# Swapping side chains on a minibinder for a GIY-YIG domain protein

The target was a GIY-YIG domain-containing protein from the Terrabacteria group.

Target sequence: MIKLNDLLNLTEEQAAKTKIRFNMNNGHDDPIELYQDNREIINKQWFYWKEGNKSLFQVGQIAICLVRMLKNKDQWLLTTIDTVSKDLNVDKKGIGYEGTPIKEYEKYFGRVIVKFHNEHEQLVRWLNNLKSDLEVSQILPDTFRDDSFPGYDNVKLSYSDLKRIVKNSYNDWIAALSNQKAVYLITDTNTGKLYVGSATSKDEMLLKRWKDYLETGHGGNEKLIKLVEAEGIEYIEKYFQYSILENYNAEVDDDFVRGRESWWKDVLKSKKFGYNDN

Starting minibinder: MKESSYEKFGKFTPAQYPLLDAIDEGIDALDAFIVASGKDNSRDAKYLRRKAYQIIHELSELRIEVLKS

Every structure and binding verdict here came from computation, not from measurement.

## Trial 1: F9H

With F9H in the binder's first helix, predicted binding was essentially unchanged. Histidine rested against the target's Asn89 just as phenylalanine had, suggesting that this polar neighbour accepted either ring. The starting design remained the incumbent, the best so far.

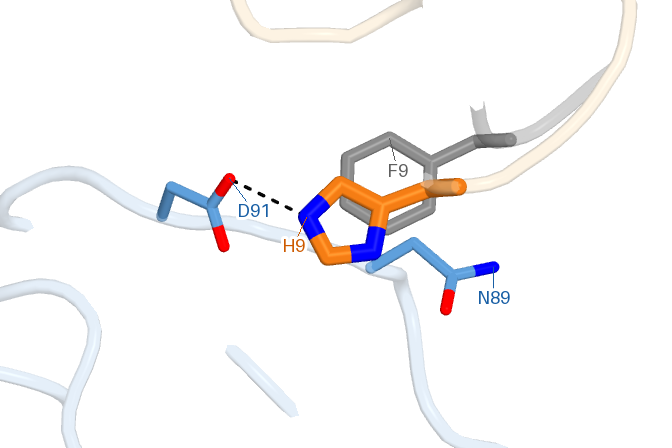
F9H beside the target's Asn89 and Asp91, with the old side chain in gray, the new one in orange and target residues in blue. In every panel, a dashed line is a polar contact in that particular model; a bond that most other predictions lack is treated as absent in the text.

## Trial 2: D24I and R63I

Pairing D24I with R63I gave a poorer predicted binder, and both were dropped. Asp24, in the binder's second helix, had touched the target's Lys92. Arg63, in the third, had lain against the target's Val90 and hydrogen-bonded to the Lys93 backbone. Isoleucine offers neither charge nor side-chain hydrogen bonds, but the variant could not be placed reliably, and neither swap could be singled out.

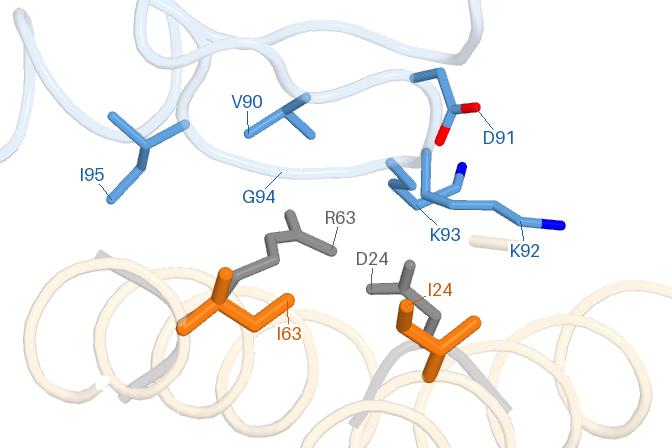
D24I and R63I overlaid on the incumbent's pose, along target residues Val90 to Ile95.

## Trial 3: S5R and R50Y

Predicted affinity fell with S5R and R50Y. The binder's Ser5 had made no consistent contact, whereas its Arg50 had formed a salt bridge with the target's Asp29 and a hydrogen bond to the His28 backbone. Uncharged tyrosine cannot supply that bridge, a plausible cost, although the pairing and the lack of a trustworthy pose left the cause open. Neither was kept.

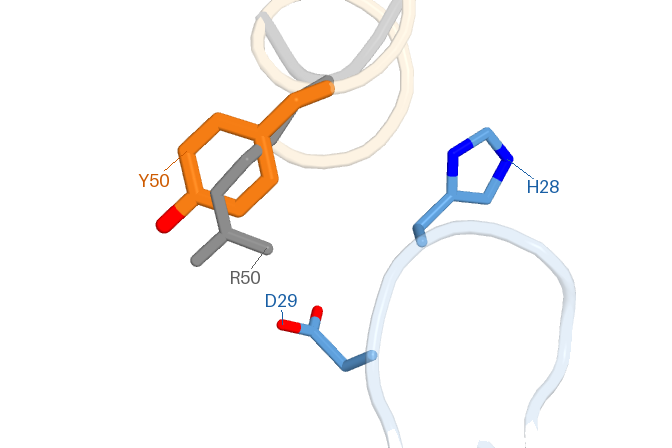
R50Y overlaid on the incumbent's pose, near the target's His28 and Asp29.

## Trial 4: I64V

The I64V variant was predicted to bind better and became the incumbent. Valine, one carbon smaller, kept isoleucine's hydrophobic contacts with the target's Leu88 and Ile95, while the binder's Lys68 gained packing against the target's Glu98. Perhaps the smaller side chain let this end of the third helix settle more comfortably.

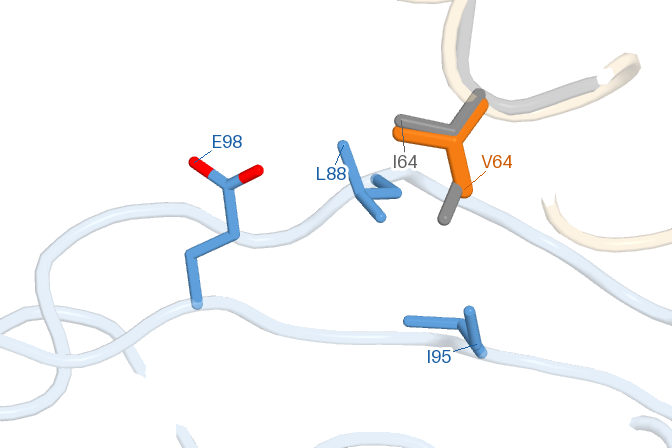
I64V with the target's Leu88, Ile95 and Glu98.

## Trial 5: H57F

Predicted affinity rose with H57F, which was carried forward. Midway along the binder's third helix, histidine had hydrogen-bonded to the target's Gln45 and touched Trp49. Phenylalanine gave up the hydrogen bond and lay against the target's Ile41, Lys44 and Gln45, while the binder's Tyr53 picked up contact with Trp49. Nonpolar packing apparently served this patch better than histidine's polar bond.

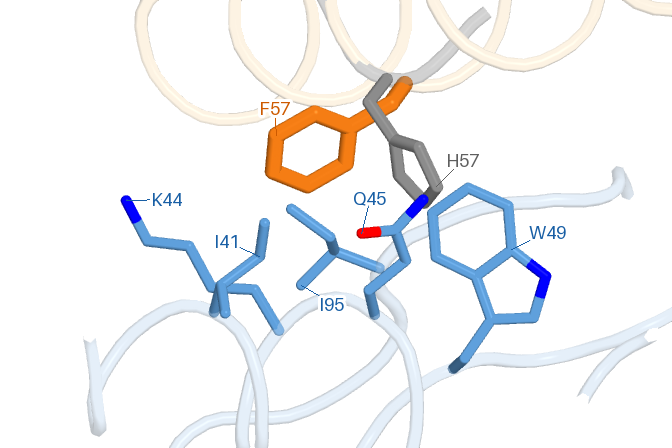
H57F among the target's Ile41, Lys44, Gln45, Trp49 and Ile95.

## Trial 6: R63I

On its own, R63I made predicted binding far weaker and was discarded. No dependable pose emerged. The binder's arginine had combined a long stem against the target's Val90 with a polar tip bonded to the Lys93 backbone. Isoleucine is shorter and has no such tip, so reach and hydrogen bonding probably mattered here.

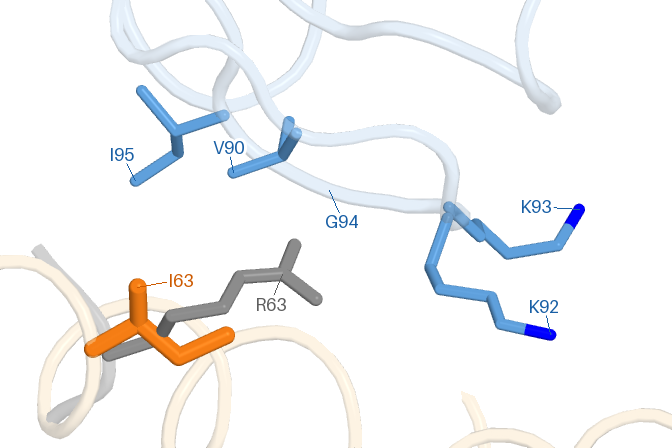
R63I overlaid on the incumbent's pose, near the target's Val90, Lys93 and Ile95.

## Trial 7: Y53I and E61R

Together, Y53I and E61R yielded a far poorer predicted binder, so the incumbent stayed. The binder's Tyr53 had hydrogen-bonded to the target's Asn26 and packed against Asn26, His28 and Trp49; isoleucine retained only His28. Meanwhile, Glu61's salt bridge with the target's Lys44 gave way to an arginine facing a like charge. Either change could have been costly.

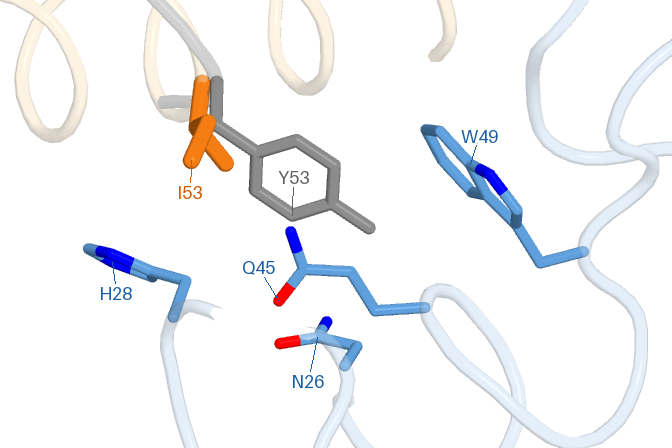
Y53I with the target's Asn26, His28, Gln45 and Trp49.

## Trial 8: R49K

R49K left predicted affinity about level and was not adopted. Arginine and lysine both merely grazed the target's His28, as might suit a position at the rim. The binder's Tyr53 lost its packing on the target's Asn26 without evident cost.

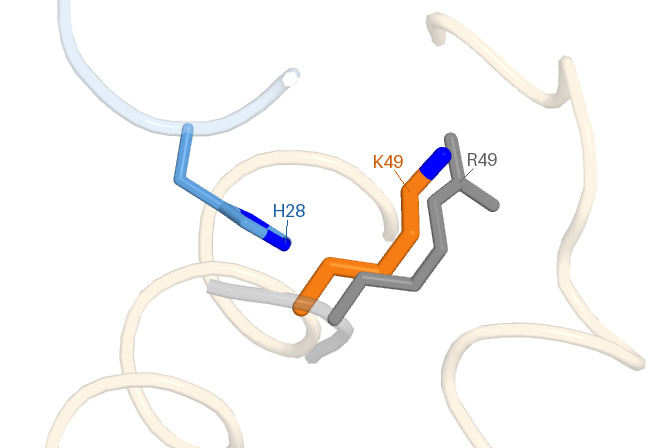
R49K beside the target's His28.

## Trial 9: L67I and K68N

With L67I and K68N near the binder's C-terminus, predicted binding was stronger, and the pair joined the incumbent. Leu67 had only brushed the target's Leu88 and Val90; isoleucine sat against Leu88, although the binder's Val64 lost that contact. Asn68 traded lysine's salt bridge with the target's Glu98 for hydrogen bonds to both Glu98 and Lys86. A neutral amide can partner either charge, which may have helped, but neither swap was tested alone.

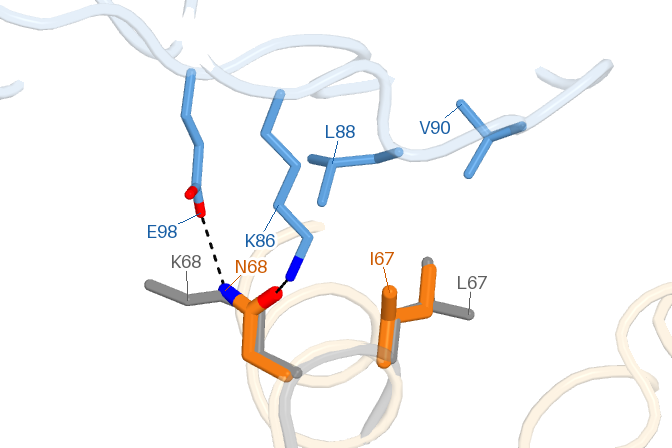
L67I and K68N with the target's Lys86, Leu88, Val90 and Glu98.

## Trial 10: D31Q

The D31Q variant was predicted to bind far worse and was set aside. Asp31, in the binder's second helix, had nestled against the target's Lys93 and formed a salt bridge with it. Glutamine is polar but neutral, and the model found no convincing placement for the variant. The negative charge was probably important.

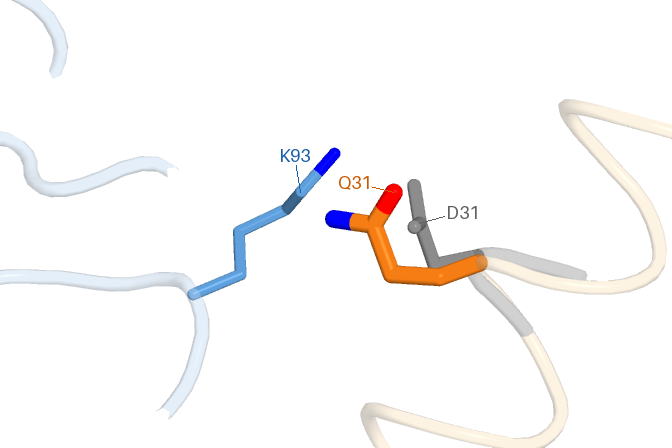
D31Q overlaid on the incumbent's pose, beside the target's Lys93.

## Trial 11: F57Y

F57Y made little difference to predicted binding, so phenylalanine stayed. Tyrosine kept contact with the target's Lys44, Gln45 and Trp49 but lost Ile41, and the binder's Lys8 gained a salt bridge with the target's Asp91. The added hydroxyl seemed tolerated, without any net benefit.

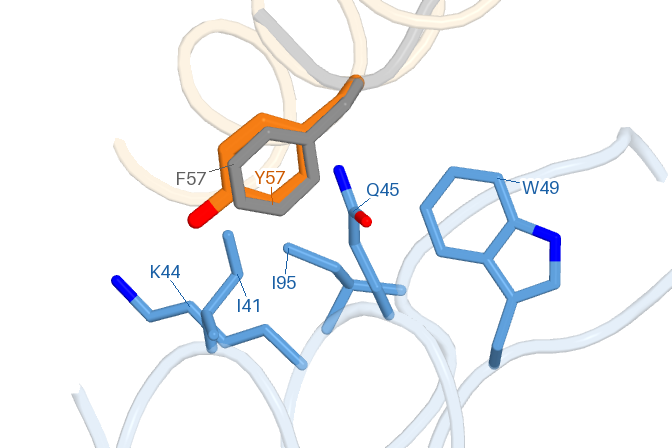
F57Y among the target's Ile41, Lys44, Gln45, Trp49 and Ile95.

## Trial 12: K8R and E65A

K8R with E65A produced a better predicted binder, the new incumbent. In the binder's first helix, Lys8 had scarcely reached the target's Asp91. Arginine, with its broad charged tip, formed a salt bridge there and hydrogen-bonded to the Asn89 backbone. Position 65 had no stable contact before or after, while the binder's Val64 regained the target's Leu88. Arginine offered the more visible explanation, though alanine, which favors helices, may have contributed.

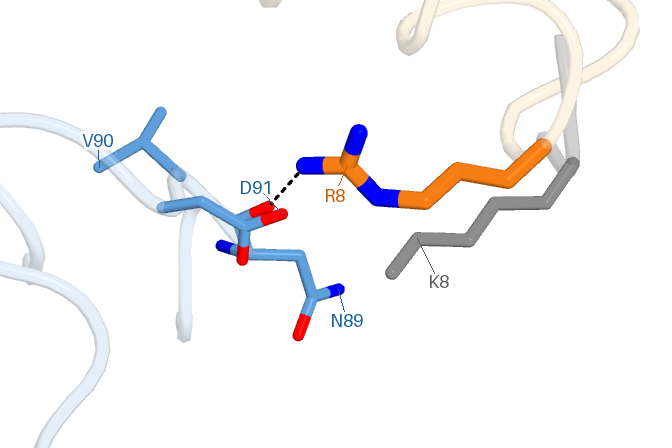
K8R with the target's Asn89, Val90 and Asp91.

## Trial 13: D28K and Y53M

Combining D28K and Y53M lowered predicted affinity, and neither was retained. The binder's Asp28 had formed a salt bridge with the target's Lys92; lysine, sharing that residue's charge, found no lasting partner. Met53 kept the target's His28 but lost tyrosine's hydrogen bond to Asn26 and its contact with Trp49. As in trial 7, a second swap obscured the cost of losing tyrosine.

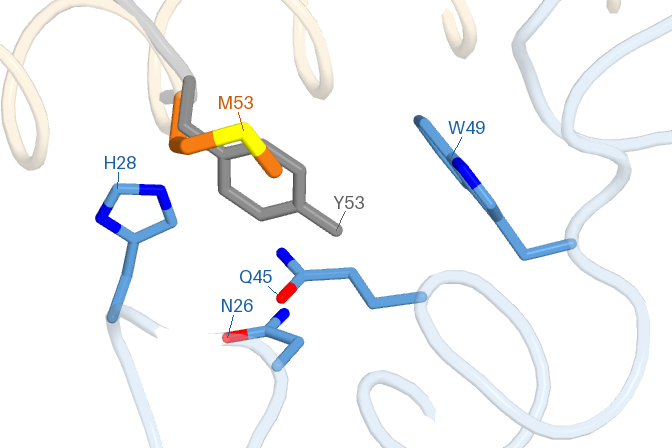
Y53M with the target's Asn26, His28, Gln45 and Trp49.

## Trial 14: I56V and F57V

After I56V and F57V, predicted binding was about the same, and the incumbent held. Val56 still leaned on the target's Trp49. Val57 kept Gln45 but lost Ile41 and Lys44, while the binder's Tyr53 exchanged its Trp49 contact for a hydrogen bond to Gln45. That may have compensated; in this pairing, position 57 did not seem to need a ring.

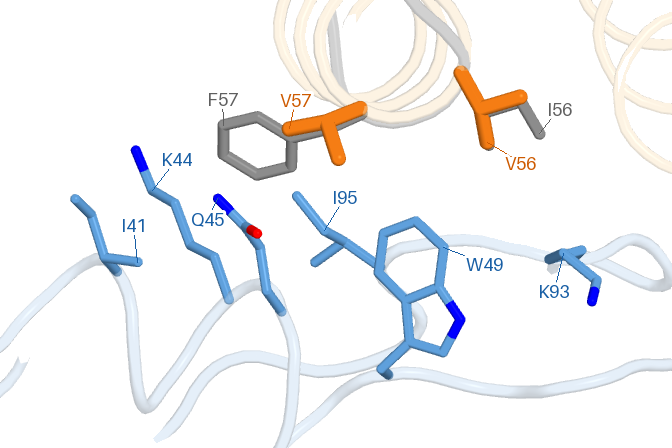
I56V and F57V near the target's Ile41, Lys44, Gln45 and Trp49.

## Trial 15: I27L and I56A

The variant carrying I27L and I56A was predicted to bind worse and was rejected. At binder position 27, either side chain only skimmed the target's Lys93. Ala56 hardly reached the target's Trp49, which isoleucine had packed against, and the binder's Tyr53 also left Trp49 while gaining contacts with Asn26 and Gln45. Leaving the tryptophan less covered was the likelier cause, though it was not isolated.

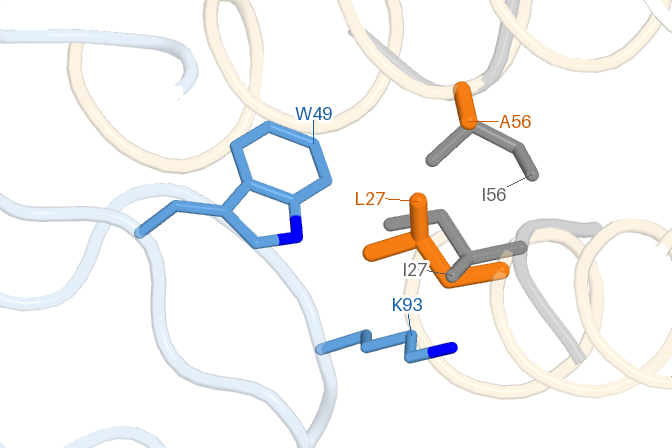
I27L and I56A with the target's Trp49 and Lys93.

## The final design

The overall best came from trial 12. It carried K8R, H57F, I64V, E65A, L67I and K68N, had a confidently modelled interface, and was predicted to bind far better than the start.

Final sequence: MKESSYERFGKFTPAQYPLLDAIDEGIDALDAFIVASGKDNSRDAKYLRRKAYQIIFELSELRVAVINS

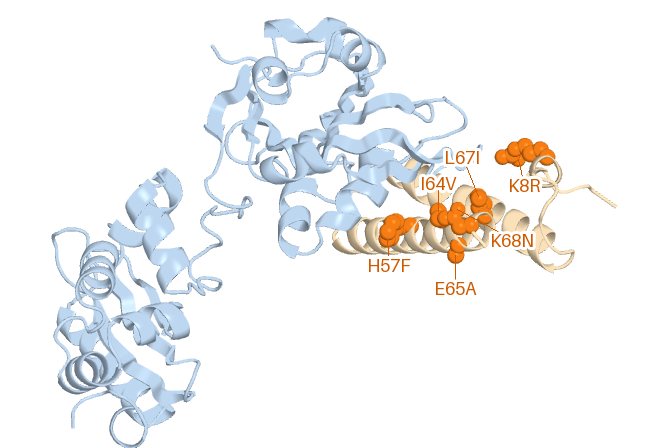
The final complex, with the target in pale blue, the binder in pale orange and side chains that differ from the start as orange spheres.

## What this target wants

The predictions most clearly favored keeping the binder's Asp31 against the target's Lys93, and its Arg63 against Val90 and the Lys93 backbone. Paired swaps also supported matching charges elsewhere: binder Asp28 with target Lys92, Glu61 with Lys44, Arg50 with Asp29, and Arg8 with Asp91.

For packing, they favored valine over isoleucine at binder position 64, against the target's Leu88 and Ile95, and a largely nonpolar side chain over histidine at 57, beside Gln45. With less certainty, they preferred isoleucine or valine at 56 against the target's Trp49, tyrosine at 53 to span Asn26, His28 and Trp49, and asparagine at 68 between Lys86 and Glu98. Binder positions 9 and 49 tolerated conservative swaps.

The changes to avoid, by these predictions, were neutralizing Asp31, replacing Arg63 with a short hydrophobic residue and, more tentatively, facing the target's lysines with positive charges or leaving its Trp49 uncovered.